# Mutating a minibinder against a phosphotransferase IIA subunit

Our target is the putative lactose/cellobiose-specific IIA subunit of a phosphotransferase system from Enterobacteriaceae.

Target sequence: MFADEELVMELLINAGQARSDAMEAIRCAGQKDWQGATQLMTSSESACLQAHKIQTALISQDEGCGKIEWFMHRII

Starting binder: DSSSEEEREFEEILEKYYTKVMKKADSPESRKVLERFYEEFIEEIEENSDLSPEEYRKAILIFREALKILILAMKLS

Backbone model:
């Protein structure tokens, strides 16, 4: 059973989705599609939070590390 | 020309935020992605769009939030 591989794939998918949605939100704003931009930012934030949750779960399996939470705290 | 003062204020905030975020980029690859994202913002919002001053402010706020998410997402991947 390769649970870590599934989690890593899901992490990368959610991180990629967060990047893609944030980039598309900028394009929507340039086209005056403010509702689309807002929806994409909400989706982007949700995907980013999901990726963070997955990474926290992976770190807990490996002995827990506060480095990633420290980085997110510093960014926000 | 009084609306340009608001745009200058937002641009100043944007530059401060962008500079702060660039300091936290961990790798040359992360820096390159952030630079491309900033250049795309310039192309879409300031050079190739006919947004009103109010719409420019909305776009800058969206860019600020998007930049925060992009940094977090790159760190996670």
């Amino acid at each position: 059973m390769f649970a870590d591989e599934e989690l890593v794939m899901e992490l990368l998918i959610n991180a990629g989705q967060a990047r893609s949605d944030a980039m598309e939100a900028i394009r929507c704003a340039g086209q005056k599609d403010w509702q689309g931009a807002t929806q994409l930012m909400t989706s982007s934030e949700s995907a980013c939070l999901q990726a963070h949750k997955i990474q926290t779960a992976l770190i807990s399996q490996d002995e827990g590390c506060g480095k990633i939470e420290w980085f997110m705290h510093r960014i926000i | 020309d009084s609306s340009s003062e608001e745009e200058r204020e937002f641009e100043e905030i944007l530059e401060k935020y962008y500079t702060k975020v660039m300091k936290k980029a961990d790798s040359p690859e992360s820096r390159k992605v952030l630079e491309r994202f900033y250049e795309e913002f310039i192309e879409e919002i300031e050079e190739n769009s006919d947004l009103s001053p109010e719409e420019y402010r909305k776009a800058i706020l969206i860019f600020r939030e998007a930049l925060k998410i992009l940094i977090l997402a790159m760190k996670l991947s």

Every structure here is predicted, and every effect comes from a computed interface score, not a measurement.

## 1. Position 77

We begin at the binder's tail, with S to I at position 77. The serine only grazes target L12 and A15. Predicted affinity is about unchanged. Isoleucine settles against both residues, apparently adding little here, so we keep the starting design.

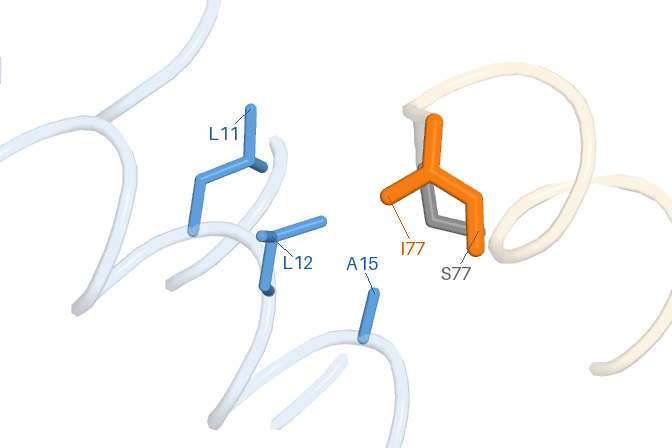
S to I at position 77, with the old side chain gray, the new one orange, and target L11, L12 and A15 blue. Throughout, dashed lines are the polar contacts of just the one model drawn; some don't hold up in repeat predictions, and the text doesn't count them.

## 2. Positions 40 and 58

Next come E to Y at position 40 and K to F at position 58. The glutamate forms a salt bridge with target R27, and the lysine lies against target W34. Predicted binding is weaker. No reliable pose emerges, so the lost charge pair is only a suspect.

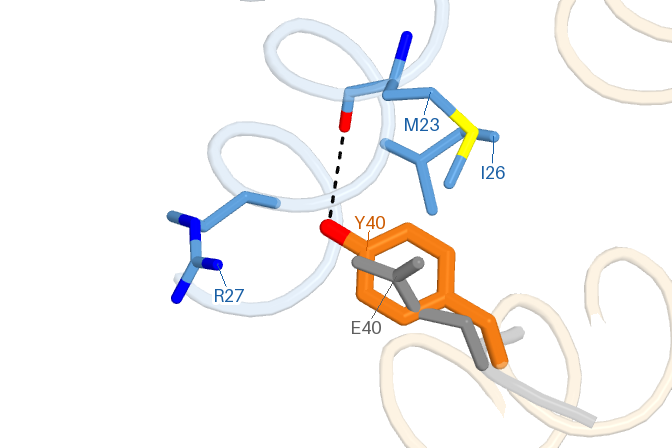
E to Y at position 40, beside target M23, I26 and R27.

## 3. Position 51

Now take L to V at position 51, a loop residue resting on target K32. Predicted affinity falls sharply, and the binder's placement becomes uncertain. Perhaps the shorter, beta-branched valine cannot reach the lysine, or reshapes the loop.

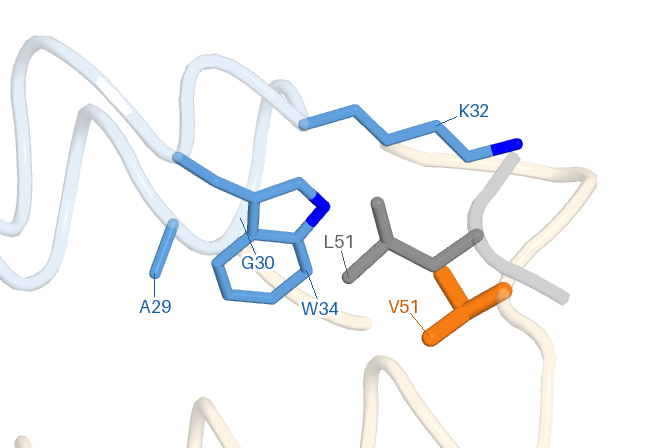
L to V at position 51, near target K32 and W34.

## 4. Positions 63 and 72

In helix 3, we have F to Y at position 63 and L to E at position 72. The old residues contact target I26 and C48, respectively. The modelled interaction gets stronger, making this the best design so far. Tyrosine keeps the I26 contact, while glutamate just brushes target C48 and H52. These contacts don't explain the gain.

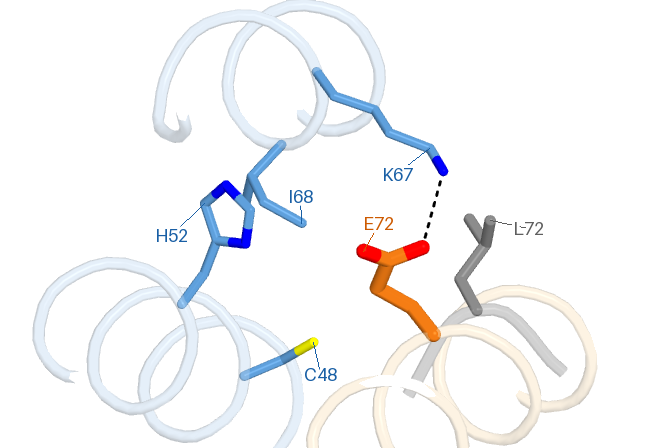
L to E at position 72, near target C48 and H52, with the old binder overlaid on the new pose.

## 5. Positions 44, 48, 62 and 65

This mutant combines E to F at position 44, N to K at position 48, I to T at position 62 and E to L at position 65. In order, the old residues touch target R27, hydrogen-bond to the target's G30 backbone, cover its W34 and M41, and skim its M41. The mutant is far inferior by the score, with no dependable pose. A polar threonine on that hydrophobic patch may hurt, but we cannot separate the mutations.

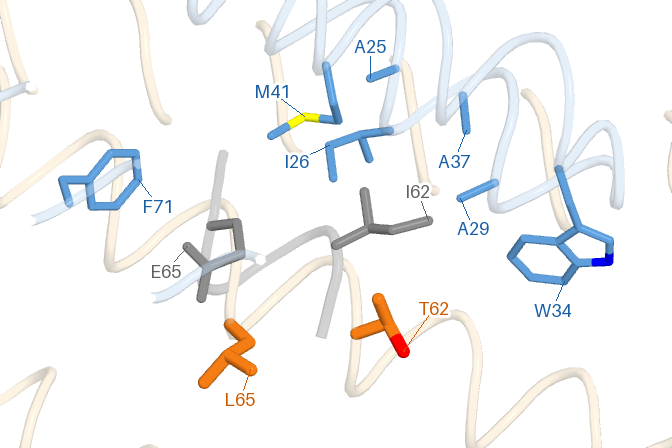
I to T at position 62 and E to L at position 65, overlaid on the earlier pose near target W34 and M41.

## 6. Position 59

What about A to L at position 59, where alanine lightly touches target W34? Predicted affinity falls. Leucine reaches target A29, but its bulk may keep neighbouring residues from seating well.

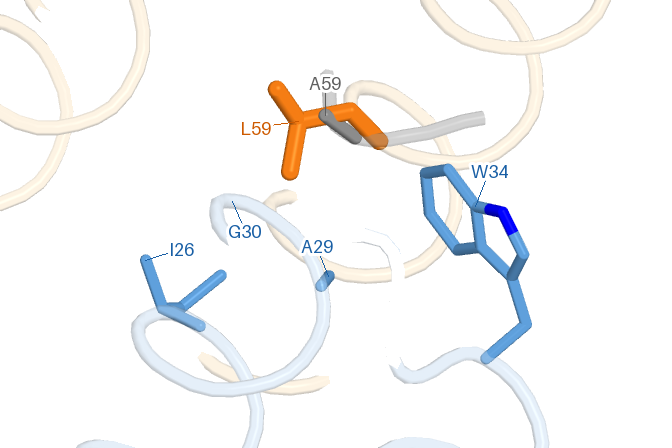
A to L at position 59, near target A29 and W34.

## 7. Position 76

With L to T at position 76, we replace a leucine nestled against target A51, H52 and Q55. Predicted binding is much weaker, and the pose is unresolved. Threonine is probably too short and polar to fill that space.

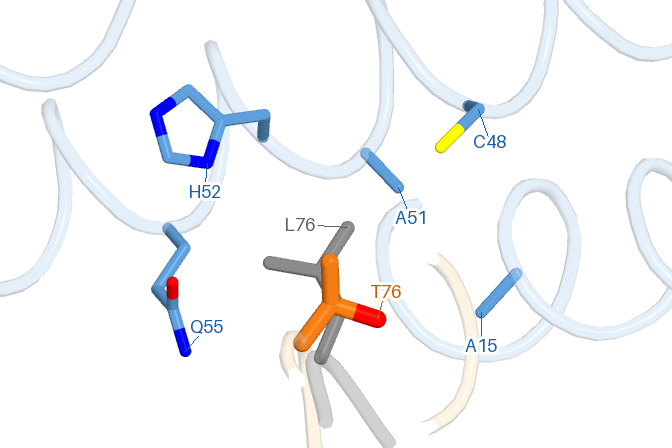
L to T at position 76, overlaid on the earlier pose beside target A51, H52 and Q55.

## 8. Position 20

Over in helix 1, K to E at position 20 reverses a charge that has no consistent target contact. Predicted affinity rises, and we carry this mutation forward. Glutamate finds no steady partner either. Elsewhere, binder L51 gains target W34, while binder Y63 and A66 lose target I26. The benefit is presumably indirect.

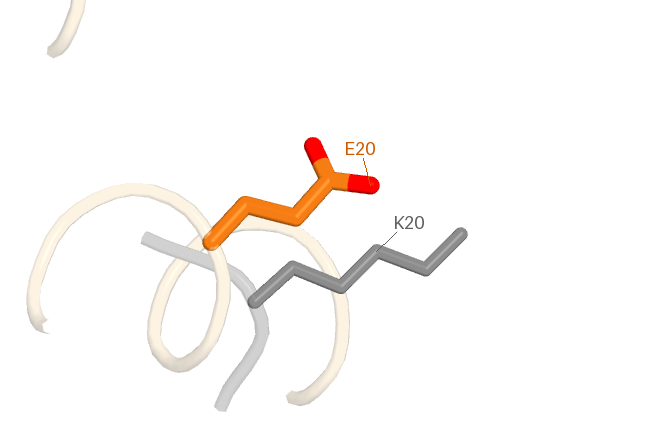
K to E at position 20, with no target residue near enough to draw.

## 9. Positions 55 and 73

Consider E to D at position 55 with A to S at position 73. The glutamate lies against target K32 and W34, salt-bridging the lysine; the alanine meets target A15 and R19. The modelled interaction gets weaker. Aspartate retains those contacts, but serine loses A15 and scarcely reaches R19. That may contribute, although other contacts rearrange too.

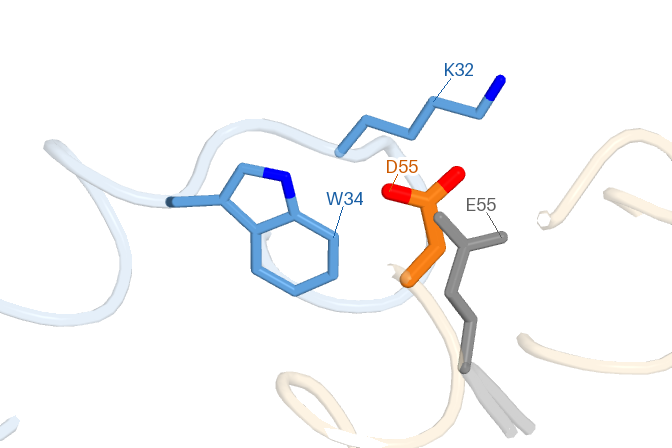
E to D at position 55, beside target K32 and W34.

## 10. Positions 29, 40, 41 and 65

Here we have E to R at position 29, E to T at position 40, F to S at position 41 and E to K at position 65. Binder E29 has no steady partner, E40 grazes target M23 and R27, F41 contacts target I26, and E65 sits near the like-charged target E45.

This mutant is superior by the score and becomes the best design so far. Binder K65 now lies on target M41 and forms a salt bridge with target E45. Turning repulsion into attraction is a plausible reason, though no mutant isolates it. Meanwhile, binder R29 approaches the positive target R19, T40 has no stable contact, and S41 hardly reaches target I26.

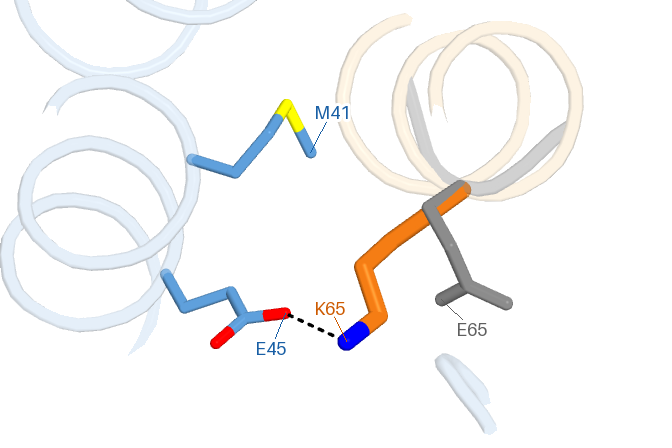
E to K at position 65, beside target M41 and E45.

## 11. Positions 45, 51, 65 and 68

Now come I to V at position 45, L to I at position 51, K to H at position 65 and K to A at position 68. On the target, the old residues respectively touch A29, touch K32, engage M41 and E45, and brush I75. Predicted affinity falls steeply, leaving no trustworthy pose. Mostly neutral histidine could forfeit the salt bridge, and beta-branching may again trouble the loop.

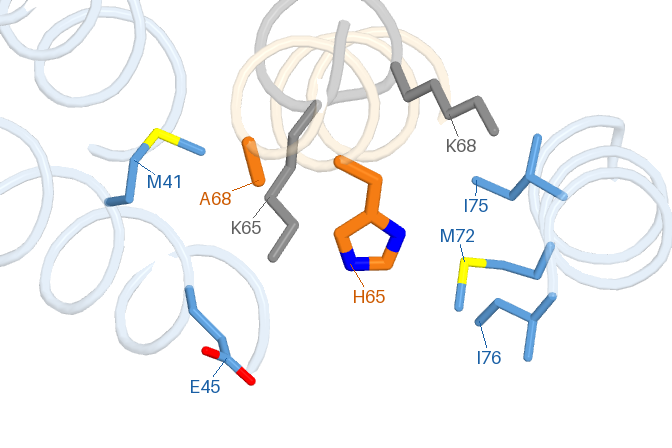
K to H at position 65 and K to A at position 68, near target M41, E45 and I75.

## 12. Positions 29, 37, 50 and 74

This mutant carries R to Q at position 29, F to L at position 37, D to E at position 50 and M to E at position 74. Binder R29 and M74 sit near target R19, F37 covers target M23 and I26, and D50 makes a backbone hydrogen bond to target K32. Predicted binding is far weaker. Without a reliable pose, we can only guess that losing the aromatic ring matters.

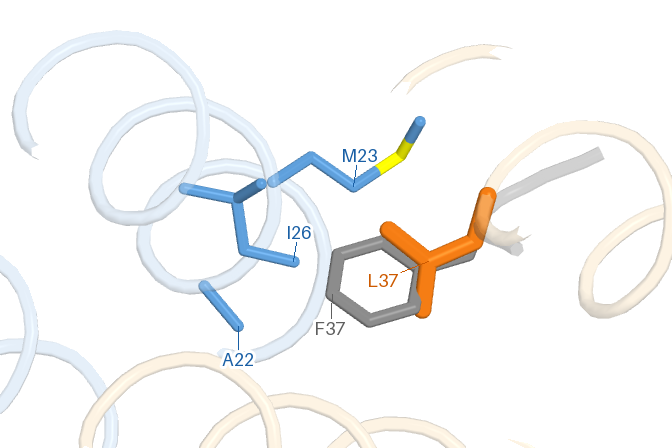
F to L at position 37, near target A22, M23 and I26.

## 13. Position 69

Next is I to R at position 69, where isoleucine fits against target A18, S44 and E45. The modelled interaction gets much weaker. Arginine finds no lasting contact, the pose shifts, and binder I45, I62 and L76 each lose a partner. Despite the nearby target glutamate, this spot seems too tight for a long, charged side chain.

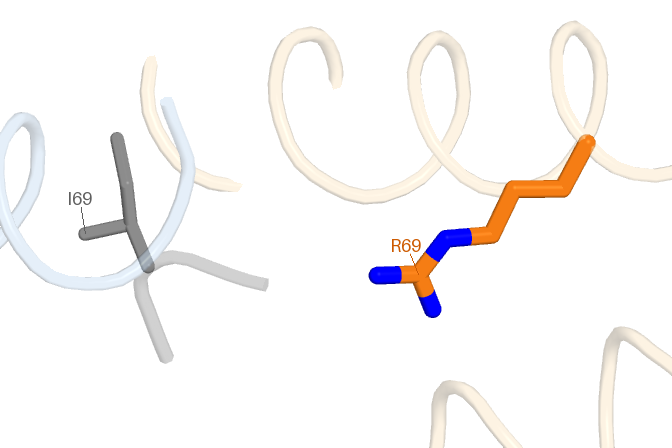
I to R at position 69, with the old binder overlaid on the new pose and no target residue in drawing range.

## 14. Position 55

We return to E to D at position 55, this time alone. Glutamate still touches target W34 and pairs with target K32. Predicted affinity falls a long way. Aspartate keeps only W34, and binder I45 loses target A29. The shorter side chain likely fits less well, though the bridge survives in mutant 9, so its loss depends on context.

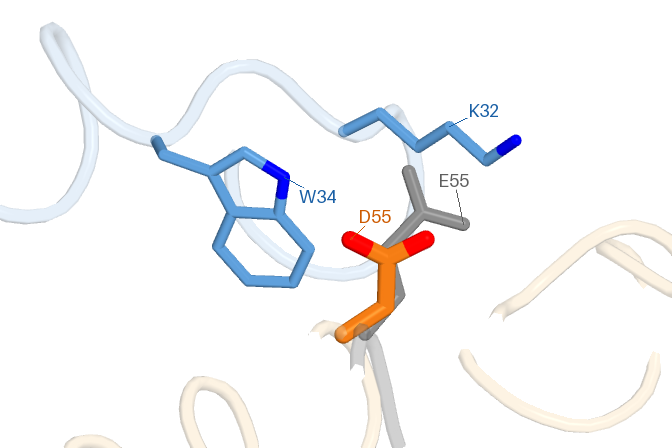
E to D at position 55, with target K32 and W34.

## 15. Position 77

We also revisit S to I at position 77, where serine still skims target L12 and A15. Predicted binding is stronger, and we keep the mutation. Isoleucine engages both residues; binder V33 gains target R19, and binder T40 gains target M23 and R27, while some other contacts lapse. Since mutant 1 makes the same tail contacts without benefit, their value seems to depend on the intervening mutations.

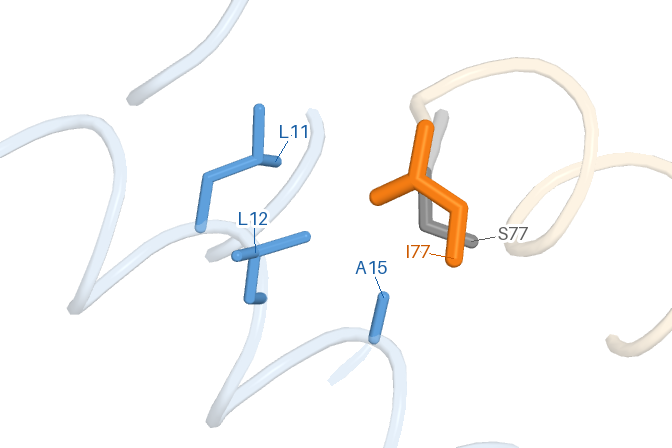
S to I at position 77, beside target L11, L12 and A15.

## 16. Position 33

Take V to T at position 33, where valine leans on target R19. By the score, this mutant is greatly inferior. Threonine makes only glancing contact with R19, and contacts further along helix 2 rearrange. The shapes are similar, so a methyl probably suits the arginine's hydrocarbon stem better than a hydroxyl does.

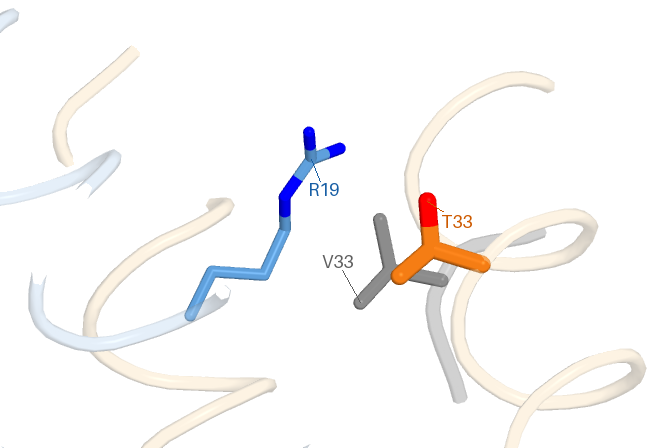
V to T at position 33, beside target R19.

## 17. Positions 37 and 44

Here are F to M at position 37 and E to M at position 44. The phenylalanine spans target M23 and I26, and the glutamate touches target R27. Predicted affinity falls heavily. Binder M37 keeps only M23, M44 spreads across target I26, R27 and G30, and binder T40 and I45 lose contacts. The missing ring is again a suspect, but never the only change.

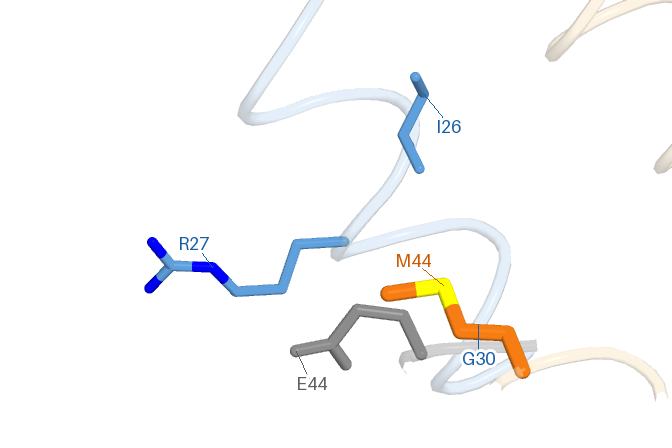
E to M at position 44, near target I26, R27 and G30.

## What the predictions favor

The overall best is mutant 15, with far stronger predicted binding than the start. It carries E20, R29, T40, S41, Y63, K65, E72 and I77.

Final binder: DSSSEEEREFEEILEKYYTEVMKKADSPRSRKVLERFYETSIEEIEENSDLSPEEYRKAILIYRKALKILIEAMKLI

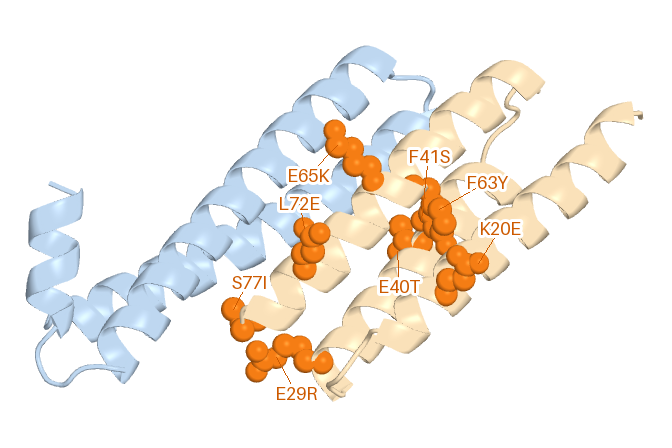
The final complex, with the target pale blue, the binder pale orange and the mutated side chains as orange spheres.

So what does this target want? The predictions favor a hydrophobic stripe along binder helix 3: I62 against target W34 and M41, I69 against target S44, E45 and C48, and L76 against target A51, H52 and Q55. In the final design, I77 extends that stripe. On helix 2, they favor nonpolar V33 and probably aromatic F37, with leucine at loop position 51.

Beside the stripe, they favor complementary charges: binder E55 for target K32 and, less certainly, binder K65 for target E45. They disfavor a bulky leucine at 59, arginine at 69, threonine at 33 or 76, and shorter side chains at 51 or 55. Even a conservative mutation can cost much of the predicted affinity.